Edits to an antibody Fv against a Bacteroidota cofactor biosynthesis protein

The starting design was an antibody Fv whose heavy-chain and light-chain loops sat across a largely helical surface of its target, a dinitrogenase iron-molybdenum cofactor biosynthesis domain-containing protein from a Bacteroidota bacterium. All structures and effects were computed, by comparing predicted interfaces, and none was measured.

Target sequence: MRIAFALNIDGEFEKTHFGDADKYCIYNYANGELNLLFEEVNQFKSMDEESVHGKKEKADQIIKFLEDKTVTVLVSRQFGENVRYIASLFIPVKVKEEVPEKVKAILIKHMRWLQDEIENHSERYNMFVMDRGILKQAVKKPRV

Starting design: VH: QVQLVQSGAEVKKPGSSVKVSCKASGYTVTIYSVHWVRQAPGQGLEWIGYIINTNFGPEYNQKFKDKATITADESTNTAYMELSSLRSEDTAVYYCARLSKRDSYWGQGTLVTVSS VL: DIQMTQSPSTLSASVGDRVTITCSASSSVALLHWYQQKPGKAPKLLIYTIKKLASGVPARFSGSGSGTEFTLTISSLQPDDFATYYCHQLFETPFTFGQGTKVEVK

Numbering is sequential along each chain, and numbered residues without a heavy-chain or light-chain label are the target's. Heavy-chain CDR-H1 lay on the helix running from Gln61 to Lys69, CDR-H2 covered the strand at Phe38 to Glu40, and CDR-H3 formed a salt bridge with Glu67. The light-chain loops reached Met1, Thr70 and the helix bearing Ile118. Each round was built on, and compared with, the best design so far, called the reference.

Round 1. Heavy-chain isoleucine 52 to tyrosine, heavy-chain lysine 101 to isoleucine and light-chain alanine 30 to tyrosine were predicted to place the design above the reference, and were kept. The CDR-H2 tyrosine still rested on Phe38 and Lys69, but hydrogen-bonded to Glu40 instead of Lys69. The CDR-H3 isoleucine gave up a bond to the Leu89 backbone and added contact with Thr70, while the CDR-L1 tyrosine spread from Ile118 onto Gln115 and Glu119. Broader packing may have helped, though no edit was isolated.

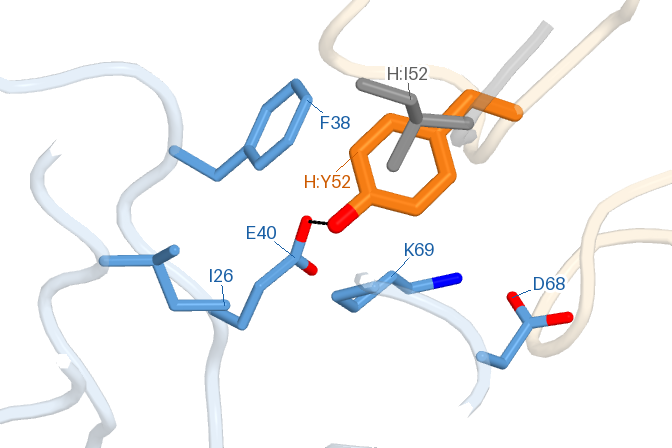
Heavy-chain isoleucine 52 to tyrosine near Phe38, Glu40 and Lys69, with the old side chain gray, the new one orange and target residues blue. Only one of the repeated predictions is pictured each time, with dashes for its possible hydrogen bonds; only those that persist from model to model count as bonds in the text.

Round 2. Predicted affinity following heavy-chain threonine 54 to serine turned out essentially unchanged, and the reference stood. Neither CDR-H2 side chain touched the target consistently, so the missing methyl group probably mattered little.

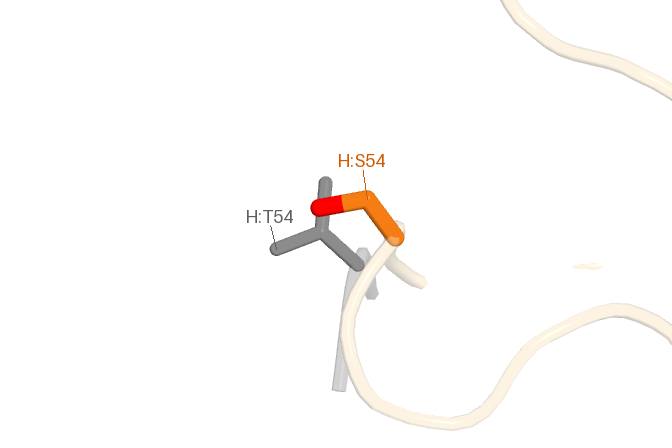
Heavy-chain threonine 54 to serine, with no target residue close enough to draw.

Round 3. Heavy-chain serine 100 to tryptophan, heavy-chain isoleucine 101 to aspartate and light-chain phenylalanine 91 to leucine rendered the binder far less potent in the prediction. The original residues had met Asp68, Glu67 with Thr70, and marginally Met1, respectively; the variant could not be placed reliably. A bulky ring and a new negative charge beside two target carboxylates were plausible causes.

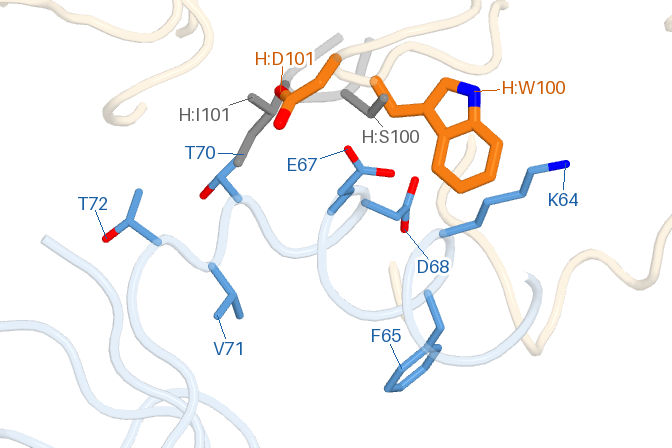
Heavy-chain serine 100 to tryptophan and isoleucine 101 to aspartate near Glu67, Asp68 and Thr70.

Round 4. When heavy-chain tyrosine 52 to threonine was introduced, the computed verdict was improvement, and this became the reference. The threonine only grazed Phe38 and Lys69, and the bond to Glu40 disappeared. These losses did not explain the gain, although a smaller residue may have let the loop settle more comfortably.

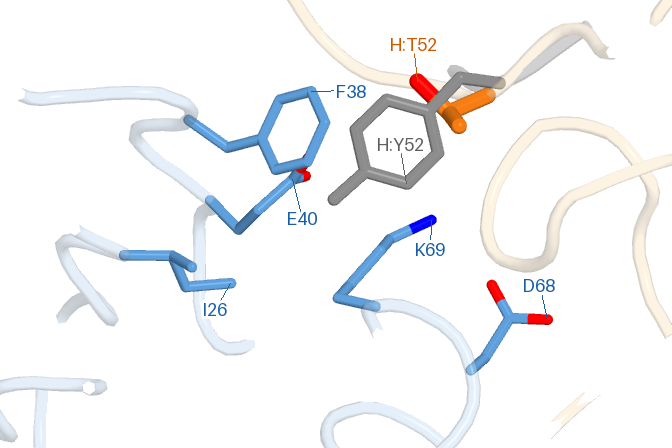
Heavy-chain tyrosine 52 to threonine near Phe38, Glu40 and Lys69.

Round 5. With heavy-chain tyrosine 50 to glutamine, threonine 52 to serine and isoleucine 101 to leucine, the modelled interface was worse than the reference. The glutamine lost the tyrosine's faint contact with Arg2 and Phe38, and heavy-chain Ile31 lost its backbone bond to Lys69. Yet the serine bonded to Lys69, and the leucine added Phe90 contact and a backbone bond with Glu67, so the cause remained unclear.

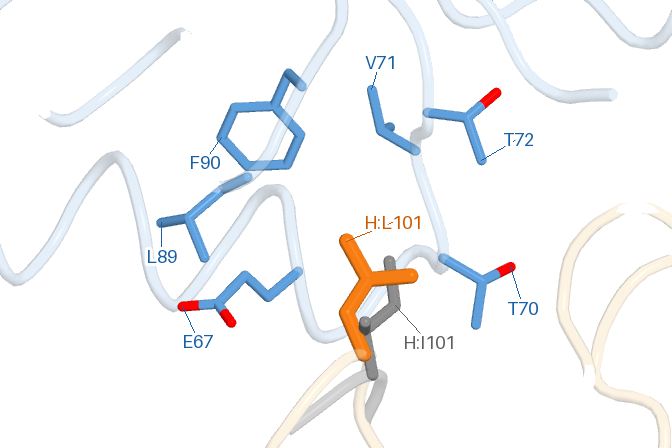
Heavy-chain isoleucine 101 to leucine near Glu67, Thr70 and Phe90.

Round 6. In this model, heavy-chain phenylalanine 56 to glycine, light-chain tyrosine 30 to glutamine and light-chain threonine 49 to glutamine appeared to leave the binder better at binding, and all were retained. The glycine abandoned Phe38, and light-chain Gln30 kept Ile118 but released Met1 and Thr72. Light-chain Gln49 in CDR-L2 hydrogen-bonded to Tyr125, where the shorter threonine had made no lasting contact. That bond may have contributed, and the two rings were evidently dispensable in this combination.

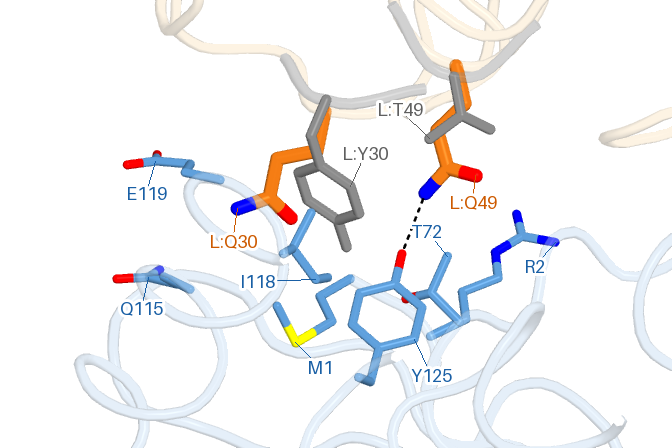
Light-chain tyrosine 30 to glutamine and threonine 49 to glutamine near Thr72, Ile118 and Tyr125.

Round 7. Heavy-chain serine 33 to valine and asparagine 55 to histidine together ranked above the reference in predicted binding and were carried forward. The CDR-H1 valine replaced hydrogen bonds to Asp68 with packing, while the histidine, like the asparagine, only brushed Glu39. Heavy-chain Ile31 and Tyr32 both gained contact with Phe44, and the tyrosine bonded to the Gln61 backbone, suggesting a better-seated CDR-H1.

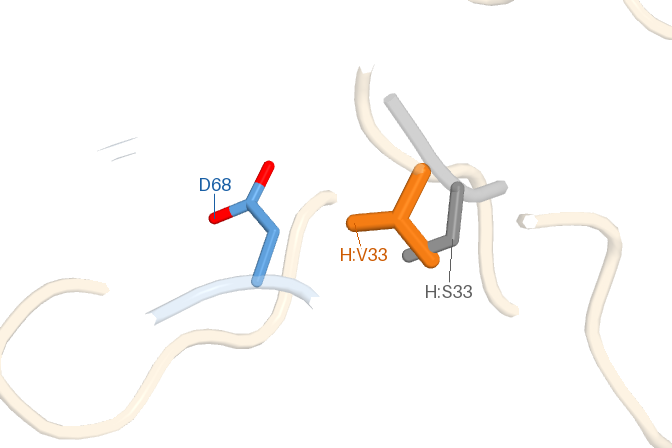
Heavy-chain serine 33 to valine beside Asp68.

Round 8. Expected affinity following heavy-chain tyrosine 32 to phenylalanine, asparagine 53 to valine and proline 58 to threonine was far lower. The phenylalanine preserved the ring's packing but, lacking a hydroxyl, lost both bonds to Gln61. The valine left Phe38, and neither proline nor threonine engaged the target. Heavy-chain Ile31 also lost its packing, so a dislodged CDR-H1 may have outweighed new polar contacts to Glu40 and Arg2.

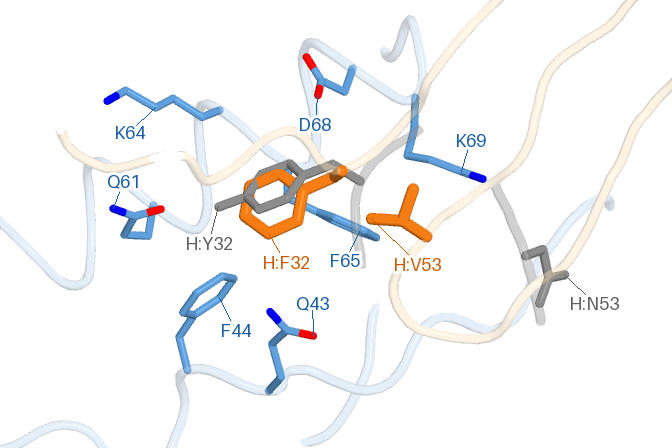
Heavy-chain tyrosine 32 to phenylalanine and asparagine 53 to valine near Phe44, Gln61 and Phe65.

Round 9. Heavy-chain isoleucine 31 to lysine, heavy-chain isoleucine 101 to phenylalanine and light-chain phenylalanine 91 to glutamine left the binder with much weaker predicted potency, and no dependable pose emerged. The edits put a charge where Phe44 and Phe65 had met an aliphatic group, a ring beside Glu67 and Thr70, and an amide in place of the ring on Met1. Any could have been responsible.

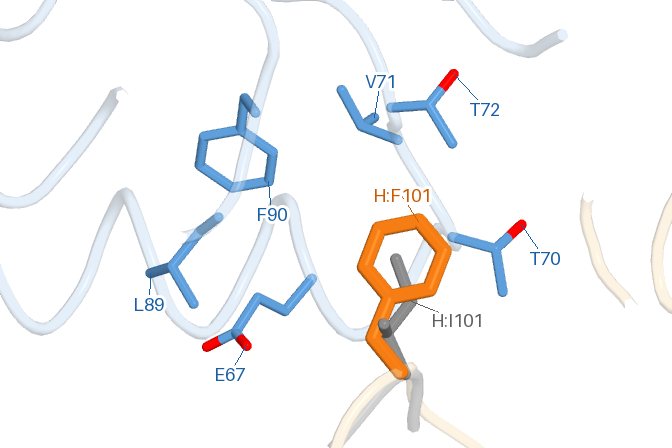
Heavy-chain isoleucine 101 to phenylalanine near Glu67, Thr70 and Phe90.

Round 10. Once heavy-chain arginine 98 to histidine was introduced, the prediction was severe impairment. The CDR-H3 arginine's salt bridge with Asp68 became a hydrogen bond, and CDR-H1 lost its hold on Phe44. Histidine is shorter and mostly neutral, so this aspartate seemed to favor a long, positively charged partner.

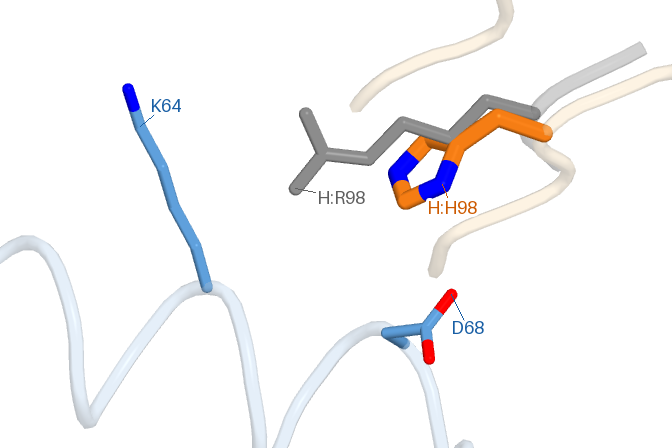
Heavy-chain arginine 98 to histidine near Lys64 and Asp68.

Round 11. For heavy-chain serine 100 to tyrosine, the computed interface was far poorer than the reference. The serine had hydrogen-bonded to the Asp68 side chain and the backbone of Glu67 and Asp68. The tyrosine packed on Lys64, Glu67 and Asp68 but made none of those bonds, and CDR-H1 lost its backbone bonds to Lys69. Extra surface apparently could not replace a closely fitted hydroxyl.

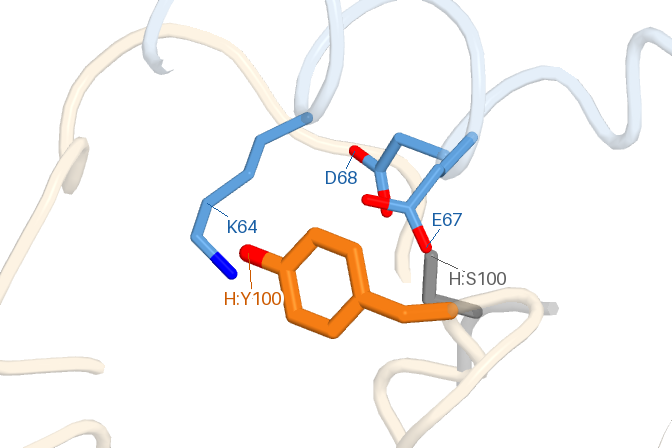
Heavy-chain serine 100 to tyrosine near Lys64, Glu67 and Asp68.

Round 12. In the model, heavy-chain tyrosine 32 to tryptophan, heavy-chain threonine 52 to methionine and light-chain leucine 90 to proline appeared to leave binding much worse. The tryptophan scarcely reached Asp68, forfeiting the tyrosine's broad packing and hydrogen bonds. The methionine stayed on Phe38 and Lys69 without the bonds to Lys69 that the threonine made in this reference, and the CDR-L3 proline loosened contact with Thr70. All three losses may have contributed.

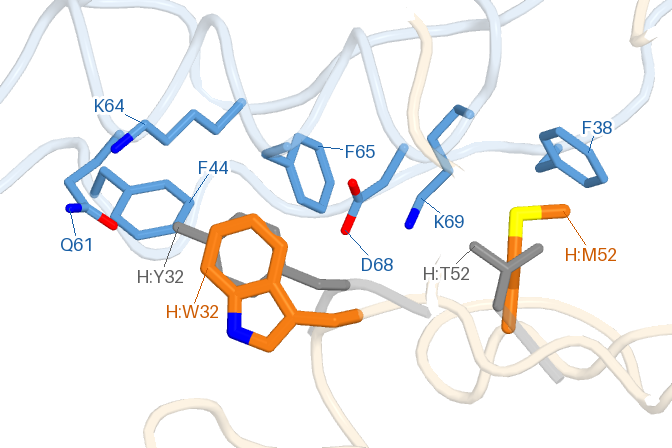
Heavy-chain tyrosine 32 to tryptophan and threonine 52 to methionine near Phe38, Phe65, Asp68 and Lys69.

Round 13. The calculation placed heavy-chain isoleucine 31 to leucine below the reference. The leucine kept Gln43 and Phe65 but lost Phe44 and the backbone bond to Lys69, and neighboring heavy-chain Tyr32 lost those same two contacts. Because the residues are isomers, branching probably mattered more than hydrophobicity.

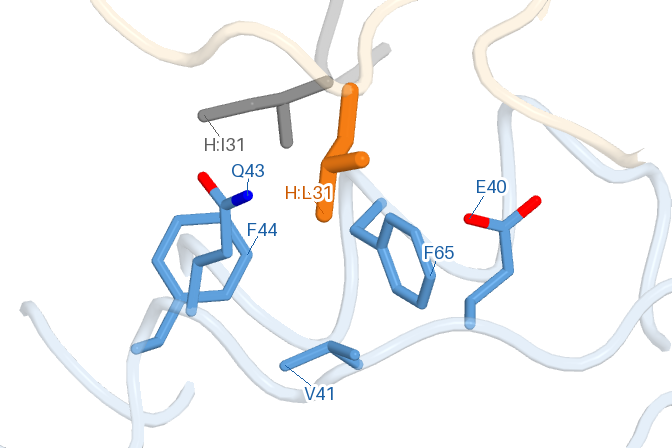
Heavy-chain isoleucine 31 to leucine near Gln43, Phe44 and Phe65.

Round 14. Modelled affinity following heavy-chain serine 100 to threonine, light-chain phenylalanine 91 to asparagine and light-chain phenylalanine 95 to serine came out much lower. Despite its hydroxyl, the threonine only packed on Asp68, perhaps because its methyl group disturbed the bonding geometry. In CDR-L3, the asparagine weakened contact with Met1 and the serine lost slight contacts with Arg2 and Thr70. The effects could not be separated.

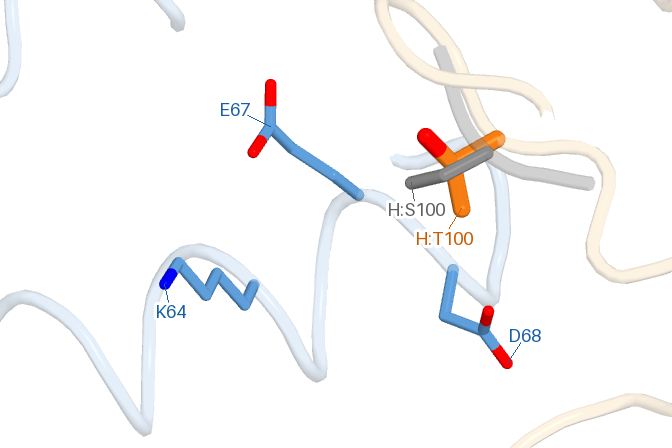
Heavy-chain serine 100 to threonine near Lys64, Glu67 and Asp68.

Round 15. Heavy-chain arginine 98 to histidine with light-chain phenylalanine 91 to tyrosine was predicted to make the binder far less potent. The tyrosine kept its packing on Met1 and added a bond to that residue's backbone, but the Asp68 salt bridge was again absent. Given round 10, the histidine was the likely cause.

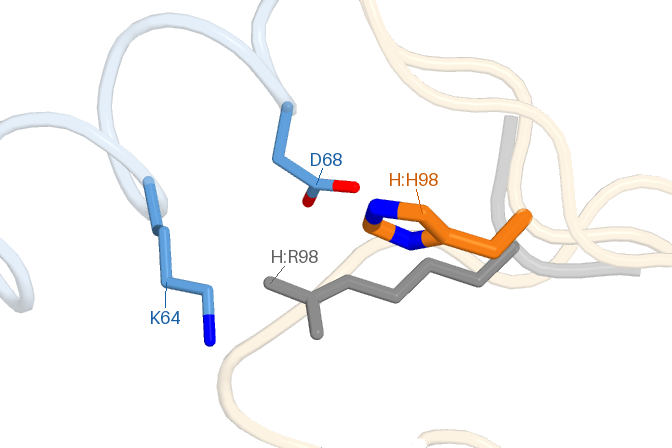
Heavy-chain arginine 98 to histidine beside Asp68 and Lys64.

Round 16. With heavy-chain serine 100 to alanine and light-chain lysine 51 to arginine introduced, the computed verdict was a large impairment. The CDR-L2 arginine bonded to the Glu119 backbone, which the lysine had hardly approached. The alanine lost the serine's hydrogen bonds and merely packed on Glu67, while heavy-chain Asp103 came close to that like-charged residue. Small size alone seemed insufficient at heavy-chain position 100.

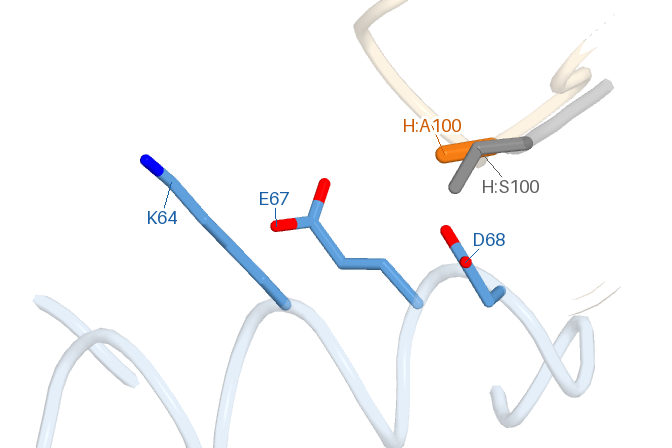
Heavy-chain serine 100 to alanine near Lys64, Glu67 and Asp68.

The best design was that of round 7, which had a confidently predicted interface and ranked far above the start. It carried heavy-chain Val33, Thr52, His55, Gly56 and Ile101, with light-chain Gln30 and Gln49.

Final design: VH: QVQLVQSGAEVKKPGSSVKVSCKASGYTVTIYVVHWVRQAPGQGLEWIGYITNTHGGPEYNQKFKDKATITADESTNTAYMELSSLRSEDTAVYYCARLSIRDSYWGQGTLVTVSS VL: DIQMTQSPSTLSASVGDRVTITCSASSSVQLLHWYQQKPGKAPKLLIYQIKKLASGVPARFSGSGSGTEFTLTISSLQPDDFATYYCHQLFETPFTFGQGTKVEVK

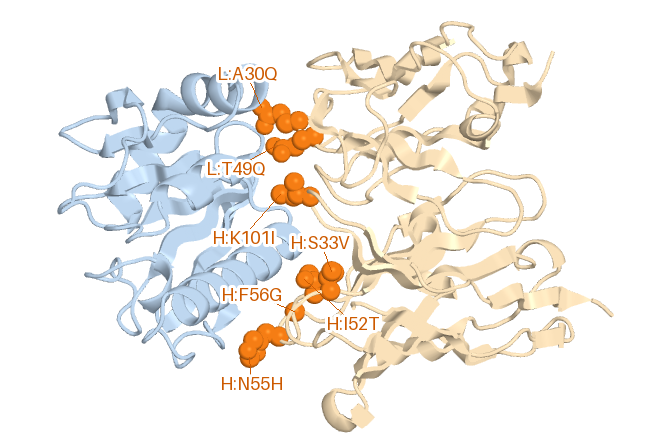
The final complex, with the target pale blue, the binder pale orange and side chains differing from the start as orange spheres.

The predictions favored a close fit around Glu67, Asp68 and Lys69. Asp68 was best served by the positive charge of heavy-chain Arg98 and the small hydroxyl side chain of heavy-chain Ser100; every design replacing either fared far worse. Heavy-chain Arg102 paired with Glu67, beside the aliphatic heavy-chain Ile101. The Phe44 and Phe65 patch favored β-branched heavy-chain Ile31, with heavy-chain Tyr32 supplying a ring and a hydroxyl for Gln61. At heavy-chain position 52, small, polar threonine was preferred to tyrosine.

Support was less direct for heavy-chain Val33 on Asp68 and light-chain Gln49 on Tyr125, which arrived with other edits, and for light-chain Phe91 on Met1, which was never varied alone. The predictions argued against bulk or loss of the hydroxyl at heavy-chain position 100, against giving up the Asp68 salt bridge, and against edits that pulled CDR-H1 from Phe44 and Lys69, even when they added contacts elsewhere.